# Fitting a minibinder to a MarR-type helix-turn-helix domain

A surface that mixes greasy side chains with positive charges poses a double problem. A binder has to cover the nonpolar parts, yet any charge it strips of water needs a new polar partner. The site here, on an HTH marR-type domain-containing protein from Alphaproteobacteria, was of this kind.

Target sequence: MSTSEKHTIILDDFIPYRLAILAKAVGTSLSKTYESQVGITNQQWRTLFSIARKANCSASYVVTHAALDKVQVSRALTGLIDIGLVVRKYDNLDRRNSVLNLTVEGWKTYREIALKAEKFEKKLLESLNQEETQFLNIIVNKLMIRTQELEILAKK

Starting minibinder, 66 residues: NKSELFSREKLEKYVKNRKELQERLRREFPDDPIAQGFANIAGTLTDEEFKKEYEAFIDYIEEIEQ

Predicted complex (target, then binder):
Amino acid sequence: MSTSEKHTIILDDFIPYRLAILAKAVGTSLSKTYESQVGITNQQWRTLFSIARKANCSASYVVTHAALDKVQVSRALTGLIDIGLVVRKYDNLDRRNSVLNLTVEGWKTYREIALKAEKFEKKLLESLNQEETQFLNIIVNKLMIRTQELEILAKK
Amino acid sequence: NKSELFSREKLEKYVKNRKELQERLRREFPDDPIAQGFANIAGTLTDEEFKKEYEAFIDYIEEIEQ
């Protein structure tokens, strides 16, 4: 007869995993505030938001700042252009280069979703007192900076 | 009174003079992203695209003036 030892590692308090789960839960709840009423997806919203941040931006800028891959951005852009929220114009000198802007309706849609997002954030943060909210912002900023530093160190 | 500066009757005028529209948008709405966004693209739109955007902007003006 054989004996065996089984070792199980429980990661119940593993912060990177908990942050990923929280981010997904919050993002899903936020998306529900606008998707059915406004009629755009999360990927379309992130694309729209990125274009709102920078006039005459490129698709490459959107890939970087929306945290979406090229296929996702292309698909989102096609949908947004089809429904009249984004306009794409090509460079007169180089047709491979194009610039993206929101239409009038695109900006109105951005504003509508931004208002819903603000209301959602207010409700989310109601579970925190003022001190907890302040520390949350500090902690998030510190972890973002440290993550970037670790990426640099890993390349060495 | 911005509805008088940006009326439907002025559509054909602004289609032919995009710079005048852009200047008025920038002057009358310096902090409005909707107006500034329109000003930024007005010069590159086809006539048909411009008419569509201008009509959308008039609707927006009527909303905020009510």

Everything said here about structures and binding rests on computed predictions, not measurements.

On the target, a helix presented Val104, Glu105, Trp107, Lys108 and Arg111, next to Thr103 in a loop and Val87, Lys89 and Asn101 on strands. From the binder's helix 3, Pro33 and Ile34 lay against Trp107, Phe38 against Val104, and Ile41 against Val87 and Asn101. From its helix 4, Glu49 paired with Lys89, Glu53 hydrogen-bonded to the Val104 backbone, Ala56 touched Val104, and Tyr60 and Glu63 met Lys108.

A script chose the replacements. Each trial was built on and compared with the best design so far, called the reference, which was initially the starting design.

## Trial 1: L45A/E49D/E63R

The L45A/E49D/E63R variant was predicted to bind far less strongly than the reference, and no reliable complex emerged. Binder Glu49 and Glu63 had formed salt bridges with target Lys89 and Lys108, while Leu45 only grazed the strands. Aspartate shortens the reach toward Lys89, and arginine puts a like charge near Lys108; either could have contributed.

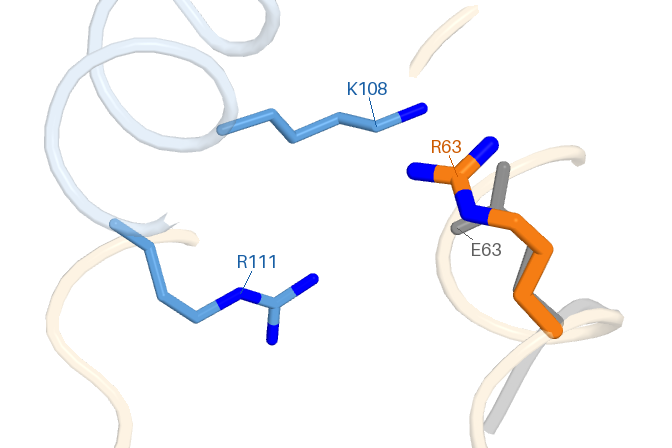
E63R is overlaid on the reference pose near target Lys108 and Arg111, with the old side chain gray, the new one orange and target residues blue. The close-ups each come from a single predicted structure, whose polar contacts are dashed; some don't hold up in repeat predictions, and the text doesn't count them.

## Trial 2: P33D/I34F/E49D

Much weaker binding was computed for P33D/I34F/E49D, with no dependable placement on the target. Binder Pro33 and Ile34 had both rested on target Trp107, and Ile34 also on Lys108. A phenyl ring may have been too bulky there, but the added charge at 33 and the shortened acid at 49 left the cause open.

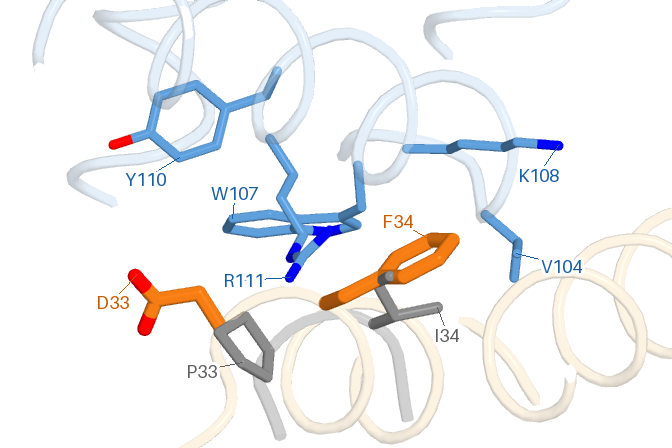
I34F and P33D are shown with target Val104, Trp107, Lys108 and Arg111.

## Trial 3: P33D/I58V/E63D

After P33D/I58V/E63D, the predicted affinity was higher, and this variant became the reference. Binder Asp33 kept proline's contact with target Trp107 and added a salt bridge to Arg111. That arginine also gained a salt bridge from binder Asp32 and a hydrogen bond from Tyr60.

A guanidinium group can donate hydrogen bonds to several partners at once, so this cluster plausibly outweighed the salt bridge to target Lys108 lost with E63D. Binder position 58 had no lasting target contact before or after. Since P33D also featured in trial 2, it was evidently tolerable in the right company.

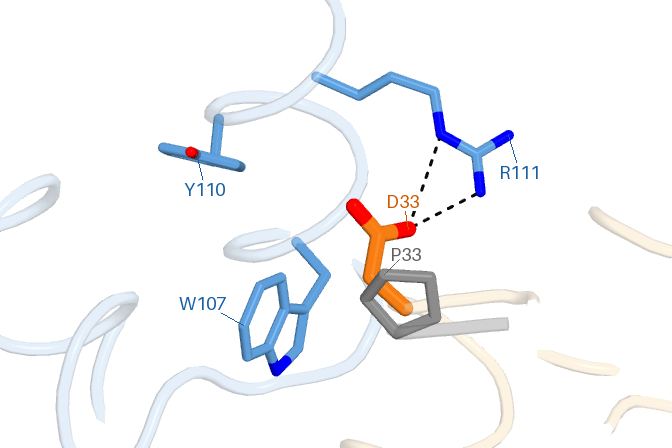
P33D is shown with target Trp107, Tyr110 and Arg111.

## Trial 4: T44M/E53N/I61V

T44M/E53N/I61V was predicted to be favorable for binding and was carried into the reference alongside the previous replacements. Binder Thr44 had scarcely reached target Lys89, whereas the longer Met44 lay against it; a lysine's hydrocarbon stem offers a useful nonpolar surface. Binder Asn53 kept the hydrogen bond to the target's Val104 backbone but gave up contact with Thr103. Position 61 stayed off the interface.

Elsewhere, binder Leu45 settled on target Val87, Ala56 on Glu105 and Phe57 on Val104. The gain may have come from this closer overall fit, though no single replacement could be credited.

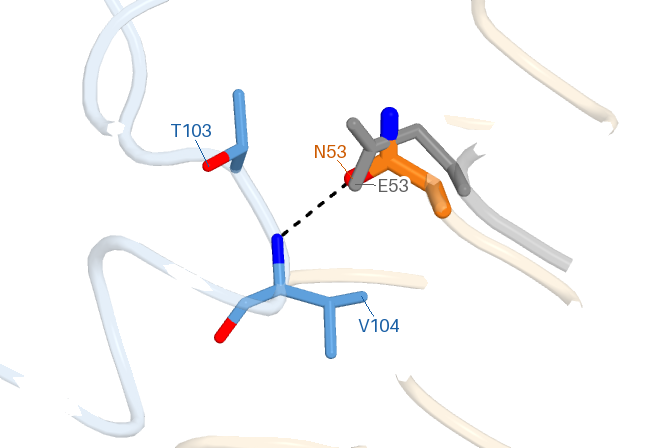
E53N is shown with target Thr103 and Val104.

## Trial 5: G37A/M44N/N53Q

Relative to the reference, G37A/M44N/N53Q greatly weakened the modelled association. Yet binder Gln53 made new hydrogen bonds to target Thr103 and Glu105, Ala37 leaned on Trp107, and Asn44 still touched Lys89.

The losses lay elsewhere: binder Asp32 left target Arg111, Ile34 left Lys108, and Leu45 left Val87. The added bulk at 37 and 53 may have shifted the binder. New hydrogen bonds need not be a net gain, since they replace bonds to water.

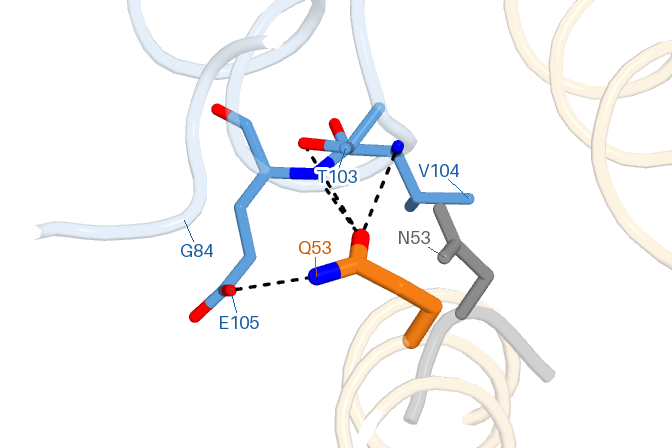
N53Q is shown with target Thr103, Val104 and Glu105.

## Trial 6: E12D/I34F/M44D

The predicted consequence of E12D/I34F/M44D for complex formation was a large loss, leaving no trustworthy structure. Binder Glu12 had been away from the interface, but Ile34 had nestled among target Trp107, Lys108 and Arg111. Its replacement by phenylalanine was again suspect, as was exchanging Met44's packing on target Lys89 for a short, charged side chain.

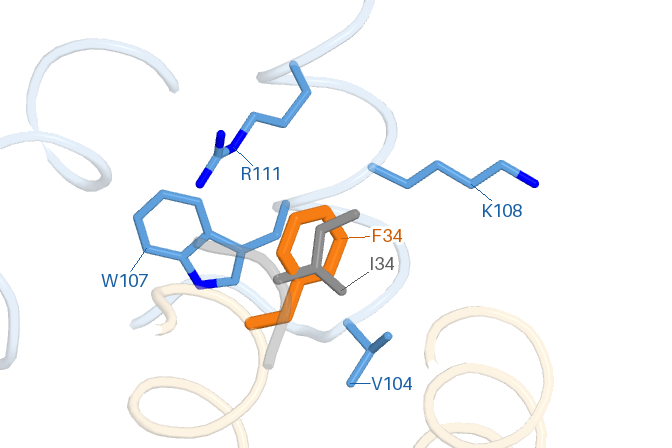
I34F is shown with target Val104, Trp107, Lys108 and Arg111.

## Trial 7: F6Y/T46S/V61I

The F6Y/T46S/V61I variant was expected to bind about as strongly as the reference, which was retained. Binder positions 6 and 61 made no sustained contact with the target, and the loop residue at 46 only brushed target Lys89, whether threonine or serine. Conservative changes outside the main interface apparently mattered little.

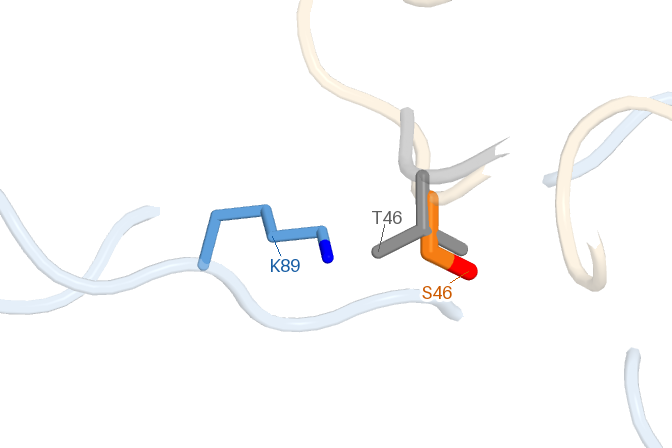
T46S is shown with target Lys89.

## Trial 8: F57A/D59Y/Y60F

For F57A/D59Y/Y60F, the computation gave much weaker binding. Binder Phe60 still lay on target Lys108 and Arg111 but lacked the hydroxyl that had hydrogen-bonded to the arginine. Ala57 still touched target Val104, with far less side chain to offer, and position 59 remained marginal.

Binder Ile34 and Leu45 also lost contact with target Lys108 and Val87, respectively, and binder Lys2 came near the like charge of Arg111. Removing a ring and a hydroxyl together probably loosened the fit.

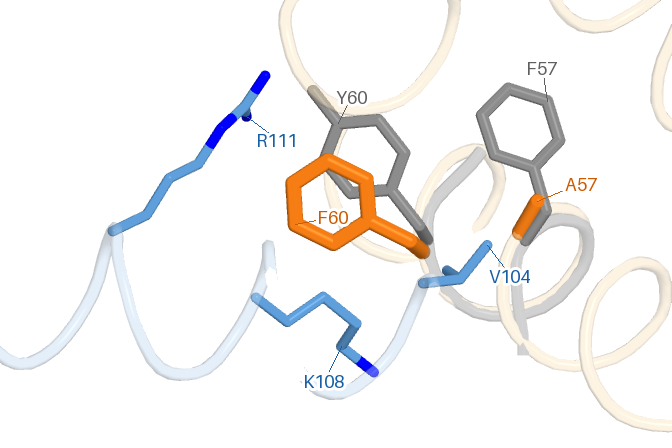
Y60F and F57A are shown with target Val104, Lys108 and Arg111.

## Trial 9: D33E/L45Y/N53K

With D33E/L45Y/N53K, the predicted affinity fell steeply and the binder's position became uncertain. All three residues had been in contact: binder Asp33 with target Trp107 and Arg111, Leu45 with Val87, and Asn53 with Val104. Each grew longer or bulkier, and lysine's side chain cannot accept a hydrogen bond as asparagine's can. Which change mattered most was unresolved.

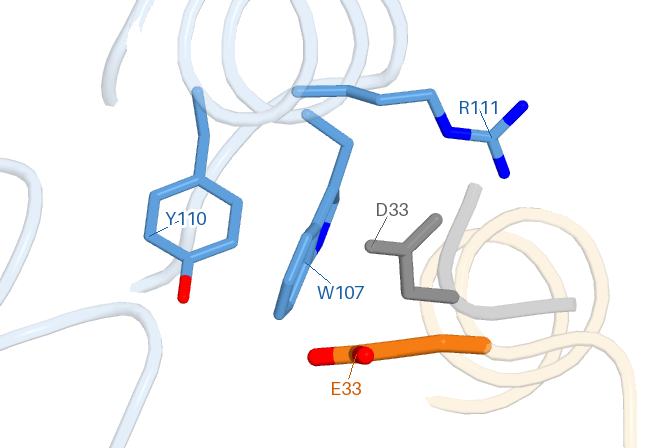
D33E is overlaid on the reference pose near target Trp107, Tyr110 and Arg111.

## Trial 10: D33P/F38L/F57W

D33P/F38L/F57W was computed to be unfavorable for binding. Binder Leu38 and Trp57 both kept contact with target Val104, and the restored Pro33 still lay on Trp107. However, target Arg111 lost its salt bridges to binder positions 32 and 33 and its packing against Ile34 and Tyr60. This roughly reversed the changes of trial 3 and supported a role for Asp33, although the altered side chains around Val104 may have shared the cost.

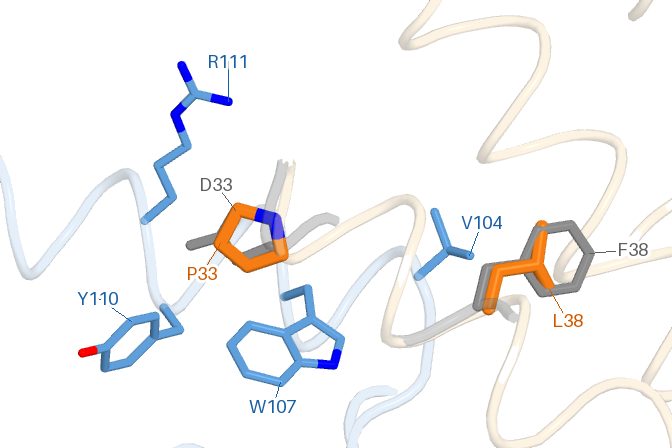
D33P and F38L are shown with target Val104, Trp107 and Arg111.

## Trial 11: I34V/G37D/E49D

Compared with the reference, I34V/G37D/E49D sharply weakened the predicted association, and no credible binding mode was found. Valine trimmed the binder's Ile34 where it met the target helix. Aspartate put a charge where Gly37 had skimmed target Trp107, possibly with little room or water. The acid facing target Lys89 was also shortened again.

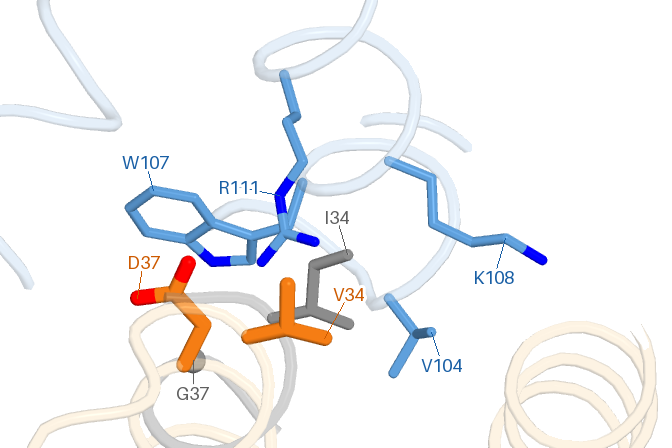
I34V and G37D are overlaid on the reference pose near target Val104, Trp107, Lys108 and Arg111.

## Trial 12: D33K/M44Y/L45M

For D33K/M44Y/L45M, the modelled effect on complex formation was a large loss. Binder Lys33 still touched target Trp107 but could not pair with Arg111, which also lost Asp32's salt bridge and Tyr60's packing.

Binder Tyr44 stayed on target Lys89 and added a hydrogen bond to Asn101, but Met45 no longer held Val87, and Glu49 parted from Lys89. Losing charge pairs at both ends of the site likely outweighed the new bond.

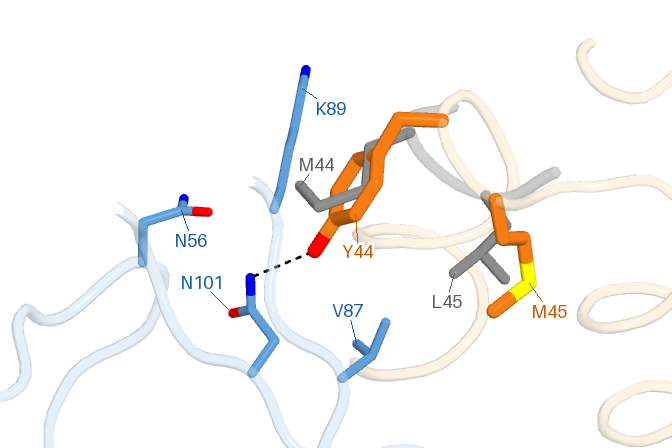
M44Y and L45M are shown with target Asn56, Val87, Lys89 and Asn101.

## Trial 13: D32E/A56Q/F57M

The D32E/A56Q/F57M variant was predicted to bind much less tightly than the reference. Despite keeping its charge, binder Glu32 no longer engaged target Arg111. Gln56 and Met57 still touched target Val104, but Ala56's contact with Glu105 and its backbone hydrogen bond to Lys108 disappeared, as did Leu45's contact with Val87. A small residue at 56 may let the helices approach closely.

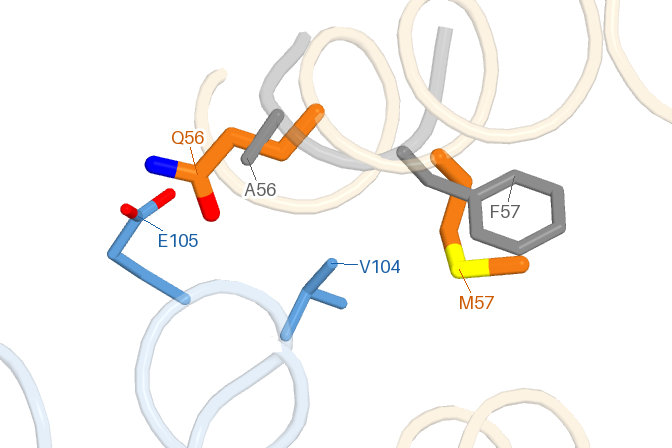
A56Q and F57M are shown with target Val104 and Glu105.

## Trial 14: L45A/E49D/A56G

Far weaker binding was computed for L45A/E49D/A56G, without a well-defined complex. Every replacement removed carbon from a contact: binder Leu45 on target Val87, Glu49 on Lys89, and Ala56 on Val104 and Glu105. Glycine also tends to destabilize helices. E49D had accompanied a steep predicted loss each time it appeared, but never appeared alone.

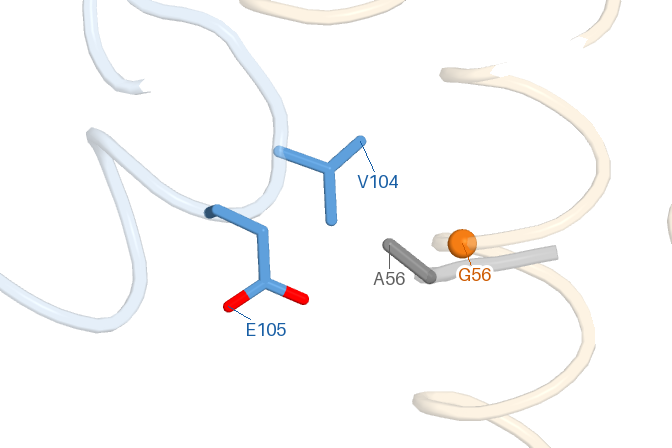
A56G is shown with target Val104 and Glu105.

## Trial 15: E23Q/I41Q/D63S

After E23Q/I41Q/D63S, the expected affinity was far lower, and the binder could not be placed reliably. Binder Glu23 and Asp63 had no persistent target contacts, while Ile41 had rested on target Asn101. That made the polar replacement at 41 the likeliest cause, although removing negative charge could also have lessened attraction to this basic site.

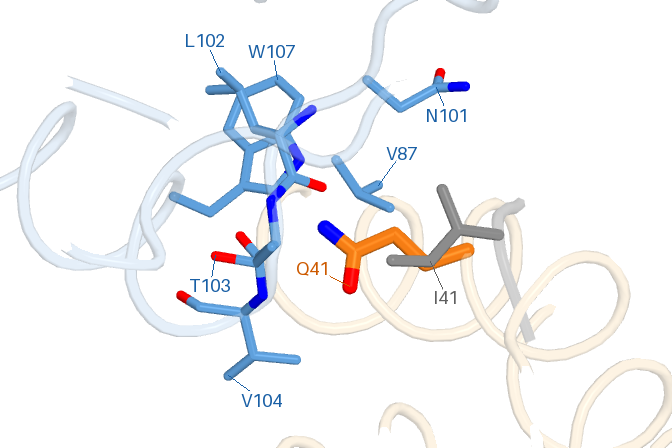
I41Q is overlaid on the reference pose near target Val87, Asn101, Thr103 and Val104.

## Trial 16: M44Q/F57I/Y60E

M44Q/F57I/Y60E was strongly unfavorable for predicted binding. Binder Gln44 traded packing on target Lys89 for a hydrogen bond to target Asn56, and Ile57 stayed on Val104. Binder Glu60 touched target Lys108 but formed no salt bridge and lost tyrosine's hold on Arg111. A complementary charge apparently could not stand in for a well-placed ring and hydroxyl, though the other replacements may have contributed.

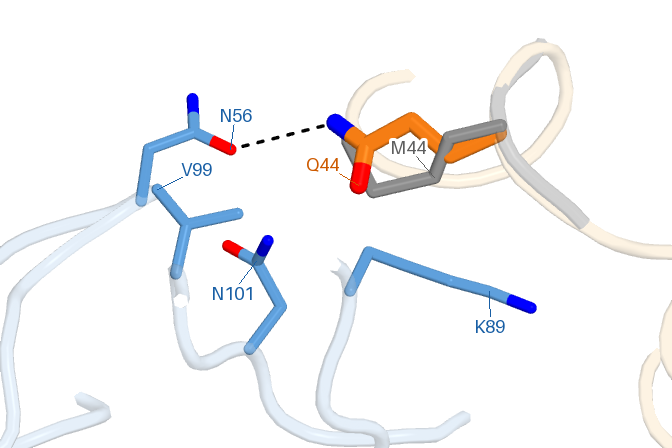
M44Q is shown with target Asn56, Lys89 and Asn101.

## Trial 17: I34L/E49F/A56Q

Against the reference, I34L/E49F/A56Q greatly weakened the computed association and yielded no convincing complex. Leucine kept the volume of binder Ile34 but changed its branching beside target Trp107. Phenylalanine at 49 could not form the salt bridge to target Lys89, and glutamine again enlarged position 56. Leucine's own effect could not be separated from these.

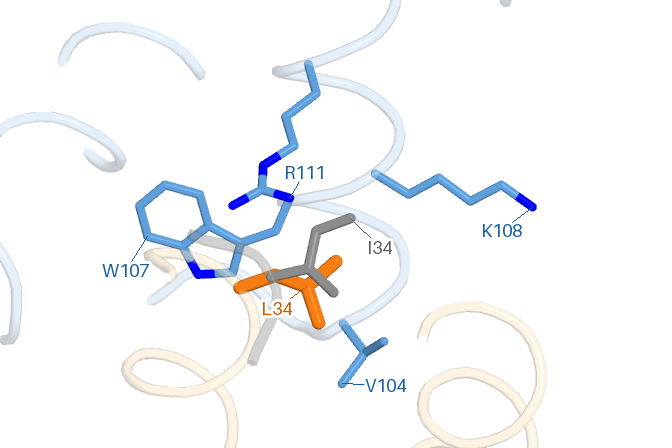
I34L is shown with target Val104, Trp107, Lys108 and Arg111.

## Trial 18: I41K/F57L/Y60H

The predicted result of I41K/F57L/Y60H was a large loss in complex formation, with no reliable arrangement of the partners. Lysine brought a positive charge to a basic site where binder Ile41 had touched target Asn101. Leu57 offered less surface for target Val104, and His60 had less reach than tyrosine toward Arg111. Any of these could have contributed.

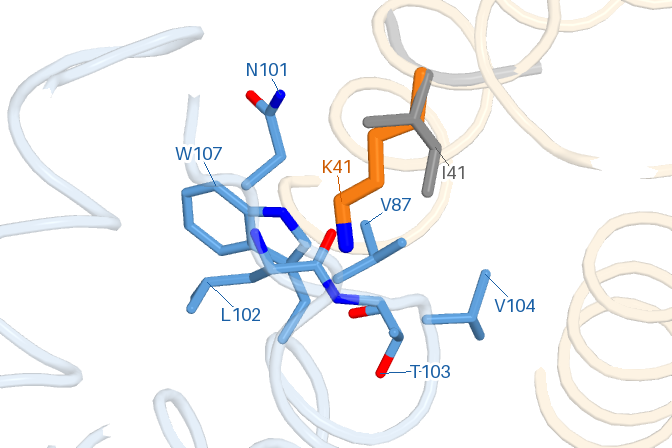
I41K is overlaid on the reference pose near target Val87, Asn101, Thr103 and Val104.

## The best design and what the target wants

The best design was the reference from trial 4, carrying P33D/T44M/E53N/I58V/I61V/E63D. It was predicted to bind far better than the start, with a confidently modelled interface.

Final sequence: NKSELFSREKLEKYVKNRKELQERLRREFPDDDIAQGFANIAGMLTDEEFKKNYEAFVDYVEDIEQ

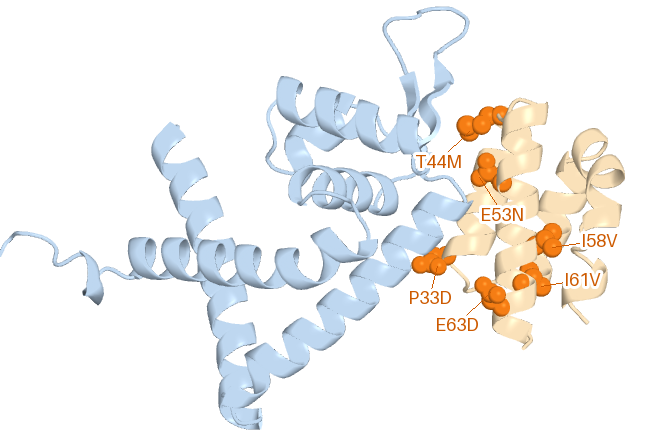
The whole final complex is shown with the target pale blue, the binder pale orange and the side chains that differ from the start as orange spheres.

Because replacements always came in groups, preferences at single positions remained inferences. The predictions favored a nonpolar center: binder Ile34 against target Trp107, Lys108 and Arg111, Phe38 and Phe57 on Val104, and Ile41 on Asn101. Close to the target helix, they favored small binder residues, Gly37 and Ala56, and the compact Asn53 bonded to the Val104 backbone.

At the ends of the site, they favored acids of the right length beside packing side chains. Target Arg111 was best served by binder Asp32, Asp33 and the ring and hydroxyl of Tyr60. Target Lys89 was best served by binder Glu49 and Met44, with Leu45 on the neighboring Val87. A salt bridge to target Lys108 appeared dispensable, and binder positions 6, 46, 58 and 61 tolerated conservative changes.

The predictions argued against reshaping binder Ile34, putting polar or charged groups at 41, adding positive charge to the binding face, changing the length of the acids at 32, 33 or 49, and trading established packing for new hydrogen bonds.